User: The target is FMN-dependent NADH:quinone oxidoreductase 2 from Mesoplasma florum.

Target sequence: MKKVLVINSSVSQLNNSDSLAMSNMFIEEYKKMNPNDEIINLDLNETKMSQKTLTRNNIAEYFNQEDSFDFIEQLKSVDKIVLNFSMVNWGIPAILKNYIDHITIANLTFTYKGSTDGNAIGLLSNIQDVQILATKGGTGTPNSAFTEYVKNIWEFLGAKVKSEIIINEMMDIPPYAEQSPIENLEKVKEQILKAAKNF

Starting nanobody, numbered sequentially along the chain: QVQLQESGGGLVQPGGSLRLSCAASGFTFSDVSMSWVRQAPGEGREWVSSIGPDGDSKYYADSVKGRFTIARDNVKNTLYLLMDSLKSDDTAVYYCARLSLERGFWTISWGQGTQVTVSS

The predicted pose of the binder on its target:
């Protein structure tokens, strides 16, 4: 039995989020093939932790049990992650950045102790697969820095990112802008289902 | 070289009190937040309490709130944990922890720890 943490970091309304719809489609297919595996849902929109921004004035209260240690223990207890987000202002959603800031702590999720080459050693190698499911809008945003940032963080922490699906260029134009997220996913459905089967 | 040296642990009966101390050196103590973290046998580390650099901001885990008091002396570079009304569940190694920004990452570092055992 595997434990899969599903992280929703989309800031769109639930009925209008293409990245969440990808995540739901992926997980529905995964569950058909893995009915005994545990699915743990984490919607960052519903956590107080993800709404706390690190400043010089709140360091003493920022890293605590419920906002950091509990989430780090959750990460150490799971085998796989399915993470969805959309590009916001050329970057990741702020709630996802706040999550990353609460869990990226040297000597808890990575360390330099025992390094022979000066590189950090990730402490989350229990996470065998990270599936990134991301969206970006219009045709004028060709770089993928926002998903590379997320991939690099997970790999830095010792997790393995073996698959990512990024929907580009289509969601802001008709007919897609006028359709439901499920309808917009028709173009990538085969890719999503194949990734779920290989997860 | 950062050094954190915990002391003051021991064997105490339920309901008893202990005062833990942590001598700090190798950094500007008054510039950083400090914490107590504990680890019971076979368990992960548990955050207990944190205190801001000037000693005005104090935070406690729910499991110890009202029973434990964190304090610091920035002249002596010493962190304290006053533990009252001790329970068997408080049995753990207690670590003095420094939280700092190093190489662009928040880093938690701790000393060797001091054993607290609560038993009749």
């Amino acid at each position: 039995m595997k434990k899969v943490l599903v992280i929703n970091s989309s800031v769109s309304q639930l009925n209008n989020s293409d990245s969440l719809a990808m995540s739901n489609m992926f997980i529905e297919e995964y569950k058909k093939m893995n009915p005994n595996d545990e699915i743990i849902n984490l919607d960052l929109n519903e956590t107080k932790m993800s709404q706390k921004t690190l400043t010089r004035n709140n360091i003493a209260e920022y890293f605590n049990q419920e906002d950091s240690f509990d989430f780090i223990e959750q990460l150490k207890s799971v085998d796989k992650i399915v993470l969805n987000f959309s590009m916001v202002n050329w970057g990741i959603p702020a709630i996802l950045k706040n999550y990353i800031d609460h869990i990226t702590i040297a000597n808890l999720t990575f360390t330099y102790k025992g390094s022979t080459d000066g590189n950090a050693i990730g402490l989350l190698s229990n996470i065998q697969d990270v599936q990134i499911l991301a969206t970006k809008g219009g045709t004028g945003t060709p770089n993928s820095a926002f998903t590379e940032y997320v991939k690099n963080i997970w790999e830095f922490l010792g997790a393995k990112v073996k698959s990512e699906i990024i929907i580009n260029e289509m969601m802001d134009i008709p007919p897609y802008a006028e359709q439901s997220p499920i309808e917009n996913l028709e173009k990538v459905k085969e890719q999503i289902l194949k990734a779920a089967k290989n997860f | 070289q950062v050094q954190l040296q915990e002391s003051g642990g021991g064997l105490v009966q339920p309901g008893g009190s202990l005062r833990l101390s942590c001598a700090a050196s190798g950094f500007t103590f008054s510039d950083v937040s400090m914490s107590w973290v504990r680890q019971a046998p076979g368990e992960g580390r548990e955050w207990v309490s944190s205190i801001g650099p000037d000693g005005d901001s104090k935070y406690y885990a729910d499991s110890v709130k009202g029973r434990f008091t964190i304090a610091r002396d920035n002249v002596k570079n010493t962190l304290y944990l006053l533990m009252d009304s001790l329970k068997s569940d408080d049995t753990a190694v207690y670590y003095c922890a420094r939280l700092s920004l190093e190489r662009g990452f928040w880093t938690i570092s701790w000393g060797q720890g001091t054993q607290v055992t609560v038993s009749s």

All structures and binding effects here are computed predictions, not laboratory measurements.

Is the binder mutation set I51→W/F105→Y/I108→L likely to hurt the interaction?

Advisor: Yes, predicted binding is far worse. In the starting design, our baseline, I51 grazes target A60, F105 rests against target T104, F110 and F156, and I108 meets target I105 and L108 while hydrogen bonding to target A106 and N107. The variant cannot be placed reliably, and no single mutation can be blamed.

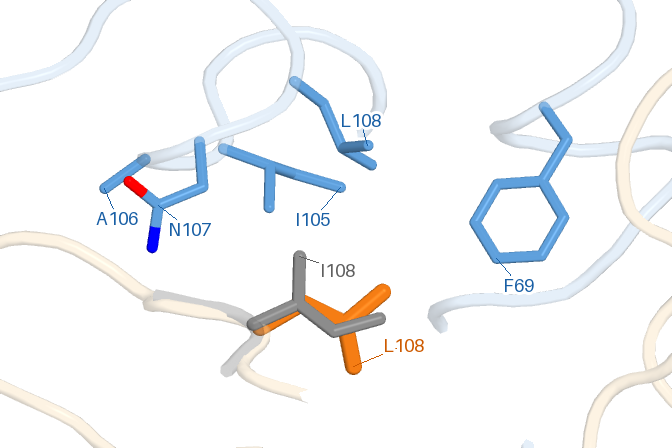
Binder I108→L, old side chain gray and new orange, with target F69, I105, A106, N107 and L108 in blue. Here and below, any dashes link polar atoms that lie close in one sampled model; some don't hold up in repeat predictions, and the text doesn't count them.

User: Is the F105→L variant predicted to be the better binder?

Advisor: No, predicted worse. At this CDR3 position, leucine keeps target F110 and F156 and trades T104 for Y112, while binder L99 loses target F63. A broad ring may suit this aromatic patch better than a branched chain.

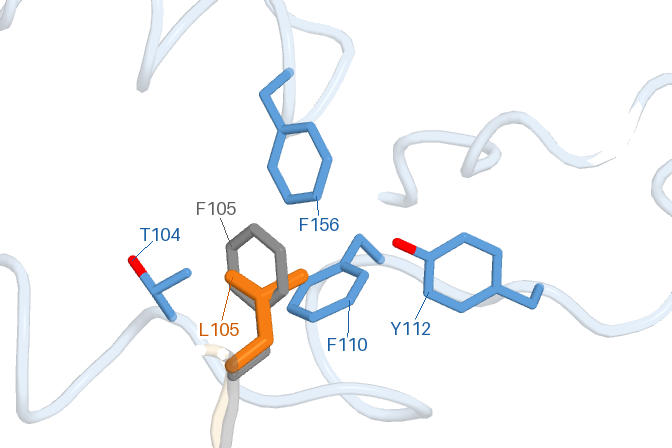
Binder F105→L with target T104, F110, Y112 and F156.

User: Explain briefly how R103→G/F105→H/W106→I changes binding.

Advisor: It erodes predicted binding. Within CDR3, glycine gives up target Y112, histidine loses target T104, and isoleucine exchanges target I59 and F63 for Y62 and I105. All three side chains shrink, but their effects cannot be separated here.

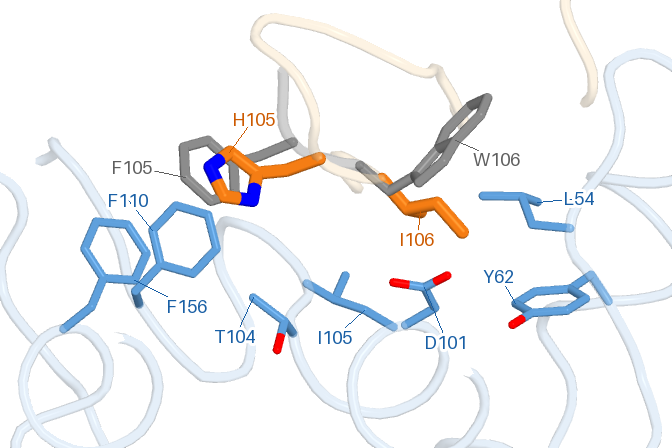
Binder W106→I and F105→H with target L54, Y62, I105, F110 and F156.

User: How does Y59→K/R103→V/S109→E look for binding?

Advisor: Poor; modelled binding deteriorates sharply. In the baseline, Y59 in CDR2 lies against target A60 and hydrogen bonds to E61, R103 meets target Y112, and S109 brushes target N107. No dependable pose emerges to show which change matters.

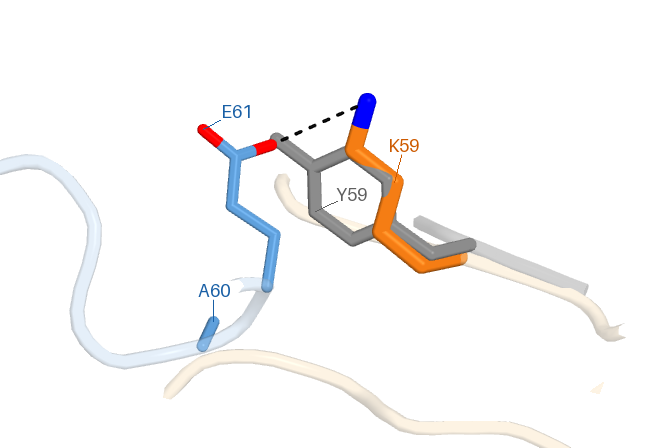
Binder Y59→K with target A60 and E61.

User: Is the variant with F105→H alone stronger or weaker than the baseline?

Advisor: Weaker, by prediction. Histidine still reaches target F110 and F156, but not T104. Its smaller, more polar ring is probably a poorer partner for those phenylalanines.

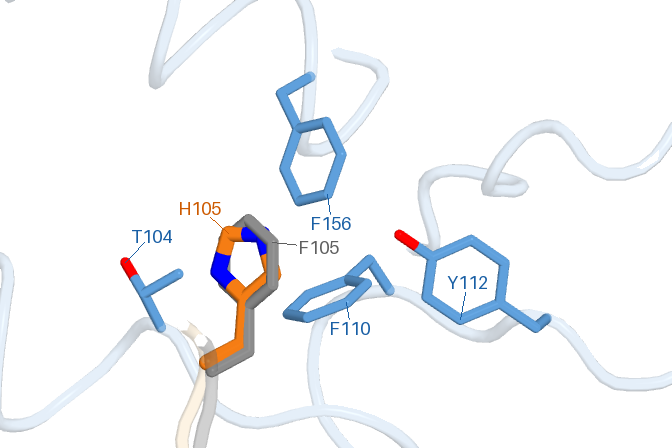
Binder F105→H with target T104, F110, Y112 and F156.

User: Would W106→F be a step backward?

Advisor: No, the prediction is more like standing still, so the baseline stays. Phenylalanine keeps target I59 and F63, swaps L54 for I105, and preserves the backbone hydrogen bond with target A106. Tryptophan's extra bulk appears dispensable.

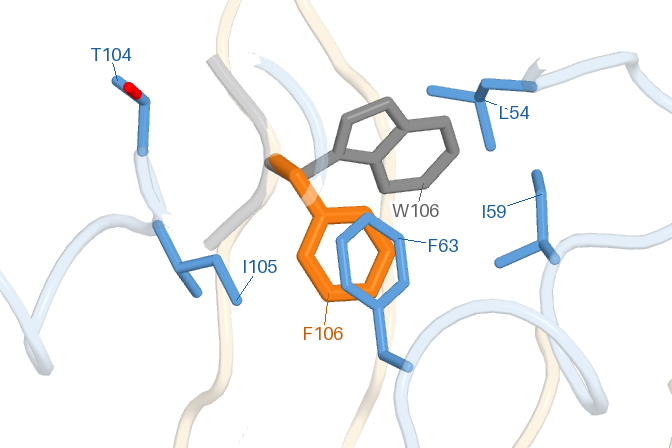
Binder W106→F with target L54, I59, F63 and I105.

User: Is T107→Y likely to hurt the interaction?

Advisor: Yes, it is predicted to hurt badly. Binder T107 sits against target A106, between two CDR3 residues whose backbones bond to that same alanine. A bulky tyrosine might disrupt this close pairing, though there is no trustworthy pose to confirm it.

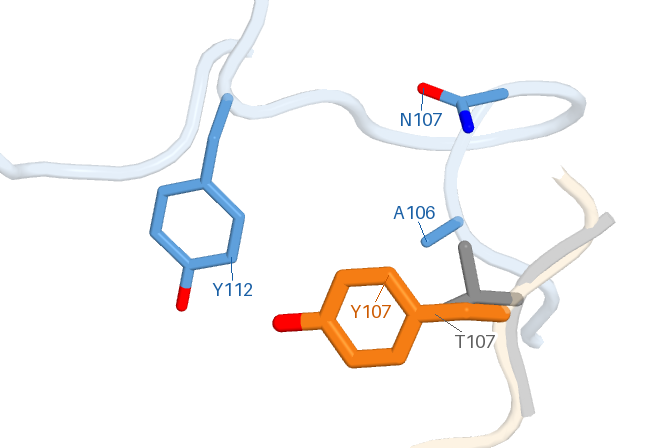
Binder T107→Y with target A106, N107 and Y112.

User: Is G52→D predicted to give the better binder?

Advisor: No, predicted far worse. This CDR2 position only skims target A60 before and after, while binder I108 loses target L108. The contacts do not explain so large a drop; the added charge or the loss of glycine's flexibility could be responsible.

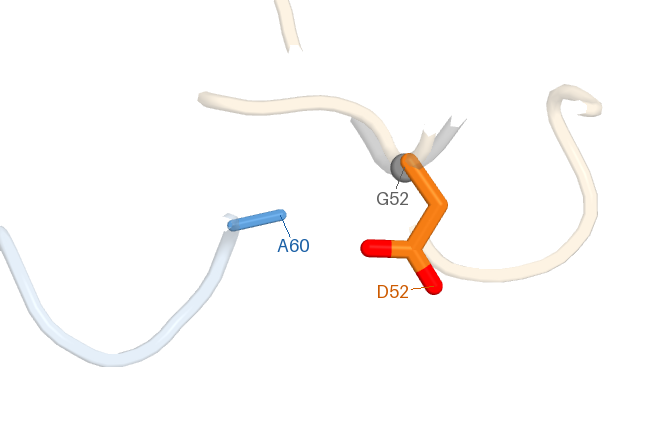
Binder G52→D with target A60.

User: How does S50→V/Y59→H/W106→I change binding?

Advisor: It severely erodes computed binding. Valine in CDR2 firms up a faint contact with target A60, but histidine loses that alanine and the hydrogen bond to target E61. Isoleucine trades target I59 for I105. None of these is isolated as the cause.

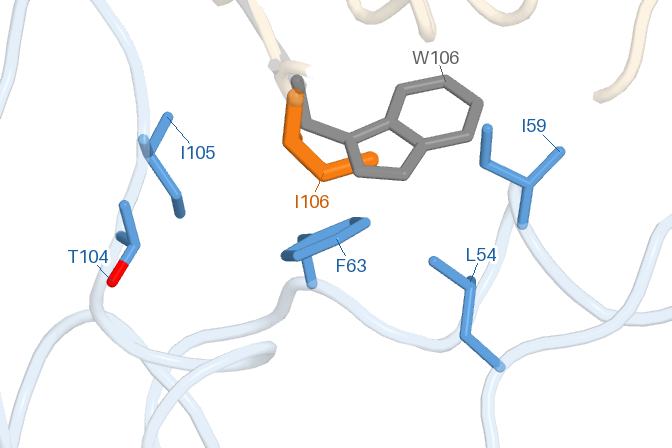
Binder W106→I with target L54, I59, F63 and I105.

User: How does F105→I look?

Advisor: Poor; predicted binding falls steeply. Where phenylalanine lay against target T104, F110 and F156, isoleucine yields no reliable arrangement. Like leucine it lacks a ring, and branching nearer the backbone may make it more awkward still.

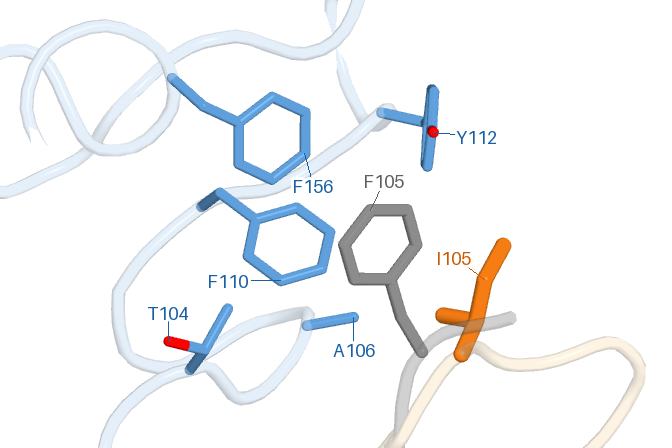
Binder F105→I with target T104, F110, Y112 and F156.

User: Which describes S33→V/Y59→H/F105→Y, stronger than the baseline or weaker?

Advisor: Neither; it is expected to bind equivalently and is not kept. Valine in CDR1 adds target I59 to the existing A60 contact. Histidine retains target A60 and E61 without the hydrogen bond, and tyrosine holds target F110 and F156 while exchanging T104 for Y112. Gains and losses may cancel, or each may be small.

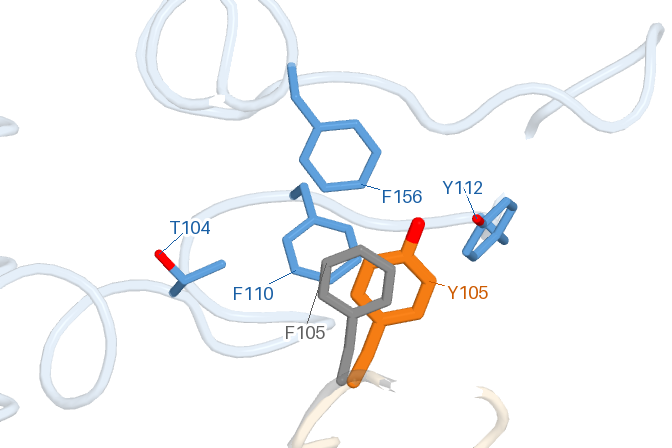
Binder F105→Y with target T104, F110, Y112 and F156.

User: Would I108→L by itself be a step backward?

Advisor: No, a predicted step forward, and it becomes the baseline. This CDR3 side chain shifts from target I105 and L108 to F69, keeping the backbone hydrogen bonds to target A106 and N107. Leucine's shape may fit this hydrophobic surface more comfortably. The first step's decline therefore probably arose from the other mutations or their combination.

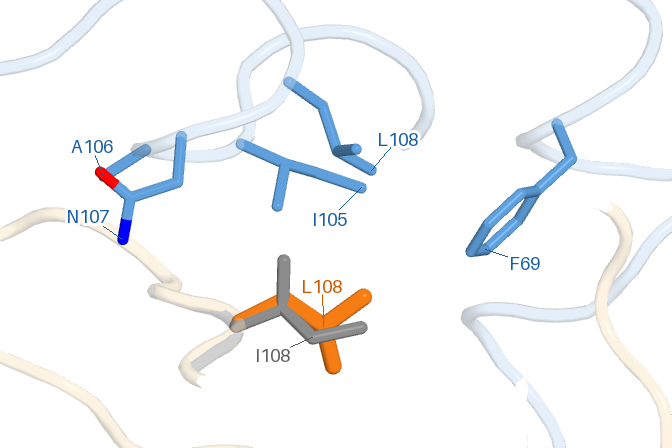
Binder I108→L with target F69, I105, A106, N107 and L108.

User: Is F29→I/S100→T/F105→P likely to hurt?

Advisor: Yes, predicted binding is much worse, with no credible pose. Binder F29 in CDR1 and S100 in CDR3 have no lasting target contact in the baseline. Removing the ring that meets target F110 and F156 is a plausible cause, although the other mutations could disturb the loops.

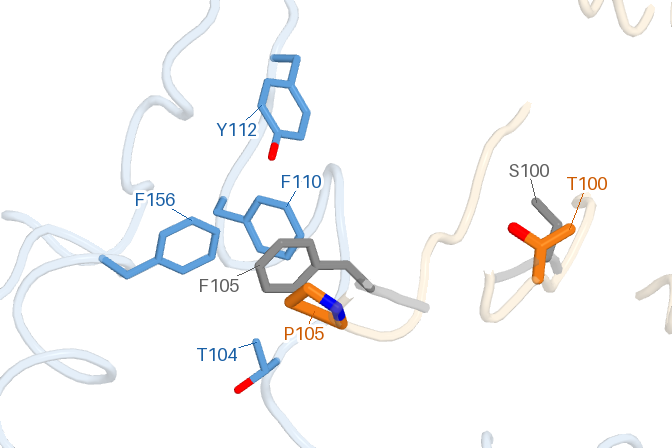
Binder F105→P and S100→T with target T104, F110, Y112 and F156.

User: Is the L99→V variant predicted to bind better?

Advisor: No, predicted worse. Leucine at this CDR3 position presses against target I59 and F63, which the shorter valine hardly reaches. Binder L108 also loses its backbone bond with target A106, suggesting that leucine's reach helps seat the loop.

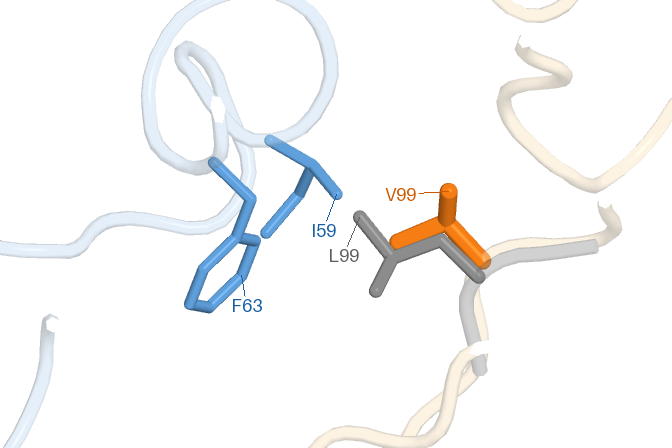
Binder L99→V with target I59 and F63.

User: Explain briefly what R103→V does to binding.

Advisor: It greatly erodes modelled binding. Arginine lies against target Y112, whereas valine finds no steady partner. Binder L99 also loses target I59, among other shifts. A long, positively charged side chain can interact favorably with an aromatic ring, which may explain the preference.

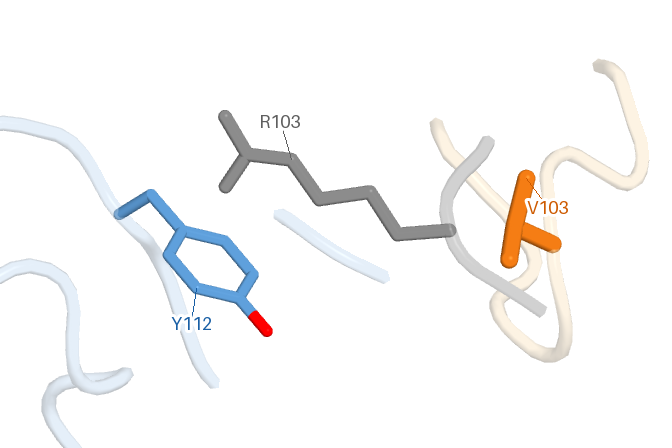
Binder R103→V with target Y112.

User: How does W106→P look for binding?

Advisor: Promising: predicted binding improves, and it joins I108→L in the baseline. Proline gives up target L54 and I59 but keeps F63 and the backbone bond with A106. Binder S50 gains target A60, and binder L108 gains target L108. Proline may stiffen CDR3 in a useful shape. The improvement comes despite losing the hydrogen bond to target E61 and the contact with target T104, so neither seems essential.

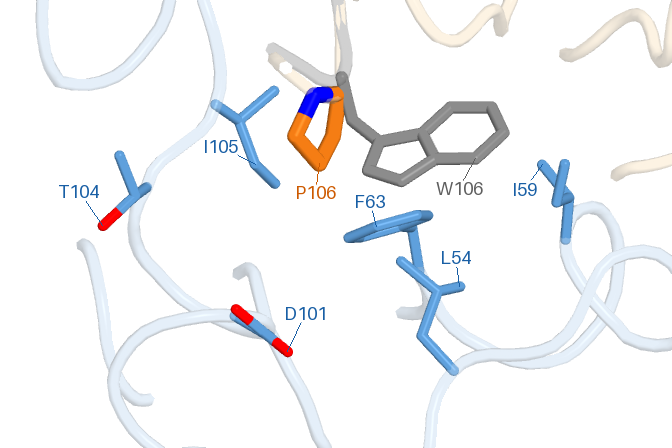
Binder W106→P with target L54, I59, F63 and I105.

User: Does L101→F make a stronger binder than the baseline, or a weaker one?

Advisor: Neither; computed binding is about equal, so the baseline stands. Leucine at this CDR3 position has no stable contact, while phenylalanine reaches target L54 and I59. Binder S50 and Y59 also gain hydrogen bonds to target A60 and E61, respectively. The contacts leave the lack of benefit unexplained.

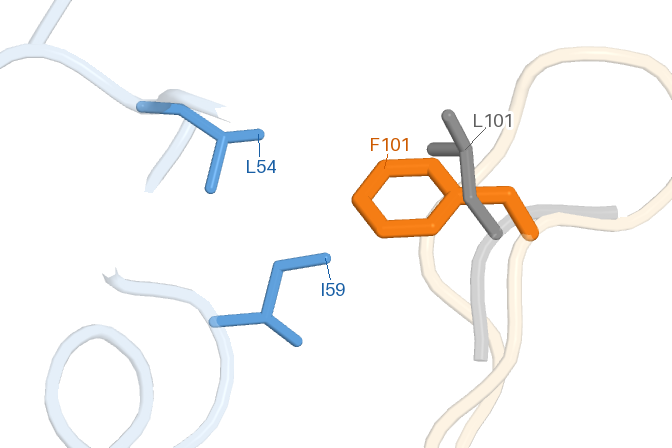
Binder L101→F with target L54 and I59.

User: Would S50→F be a step backward?

Advisor: Yes, predicted binding worsens greatly. The small CDR2 serine nestles against target A60, and with phenylalanine the binder has no convincing placement. There is probably too little room for a ring.

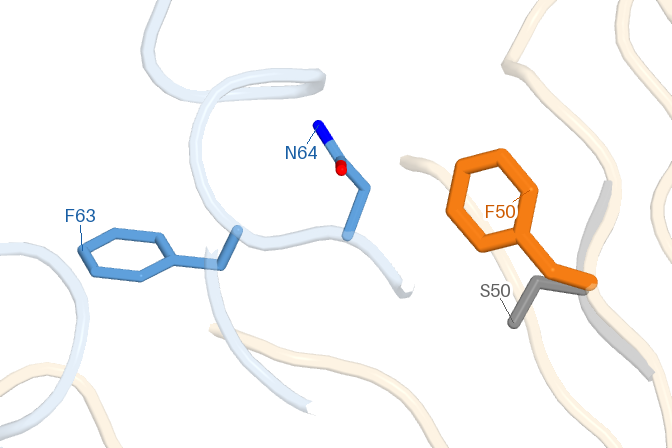
Binder S50→F, with the old binder laid onto the new pose, and target F63 and N64.

User: Is S33→V/S100→A/L101→F likely to hurt the interaction?

Advisor: No, it is predicted to help slightly, and all three mutations are kept. Valine touches target I59 as well as A60, phenylalanine gains target L54 and I59, and binder position 100 still has no steady contact. Fuller coverage of this hydrophobic patch may outweigh binder D62 now lying near the like-charged target E66, but no one mutation can take the credit.

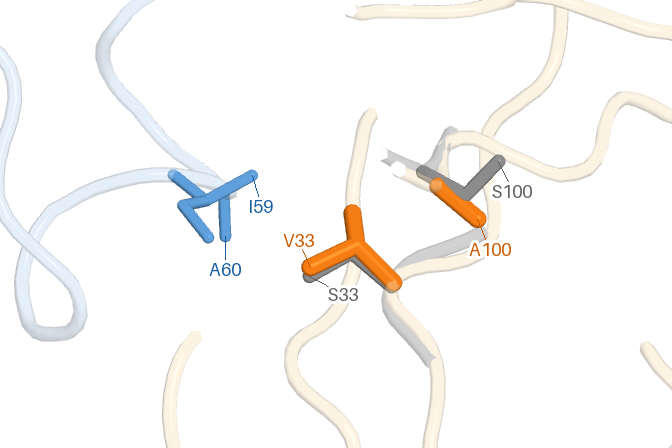
Binder S33→V and S100→A with target I59 and A60.

User: Which design is best overall, and what does this target want from a binder?

Advisor: The best carries S33→V/S100→A/L101→F/W106→P/I108→L. It is predicted to bind far better than the start, with a confidently modelled interface.

Final sequence: QVQLQESGGGLVQPGGSLRLSCAASGFTFSDVVMSWVRQAPGEGREWVSSIGPDGDSKYYADSVKGRFTIARDNVKNTLYLLMDSLKSDDTAVYYCARLAFERGFPTLSWGQGTQVTVSS

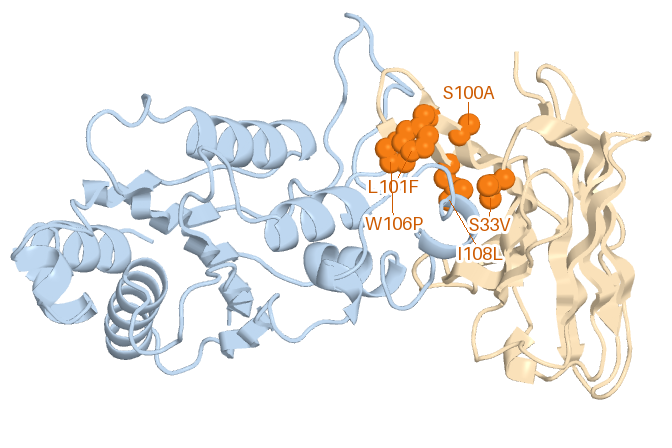
The final complex, with the target pale blue, the binder pale orange and side chains that differ from the start as orange spheres.

The predictions favor a CDR3 whose backbone pairs with target A106, with proline at binder position 106, a compact threonine at 107 and leucine at 108. Around it, they favor a large aromatic ring at 105 against target F110 and F156, arginine at 103 against target Y112, and leucine's reach at 99 toward target I59 and F63.

Binder V33 and F101 extend the hydrophobic coverage, with a slight predicted gain alongside A100. Binder Y59 meets target A60 and E61, and framework V37, W47 and W110 also line the interface, though no step tests any of these four alone.

The predictions argue against bulky rings at binder positions 50 and 107, aspartate at 52, valine at 99 or 103, and aliphatic residues or histidine at 105. Added contacts alone do not guarantee better predicted binding.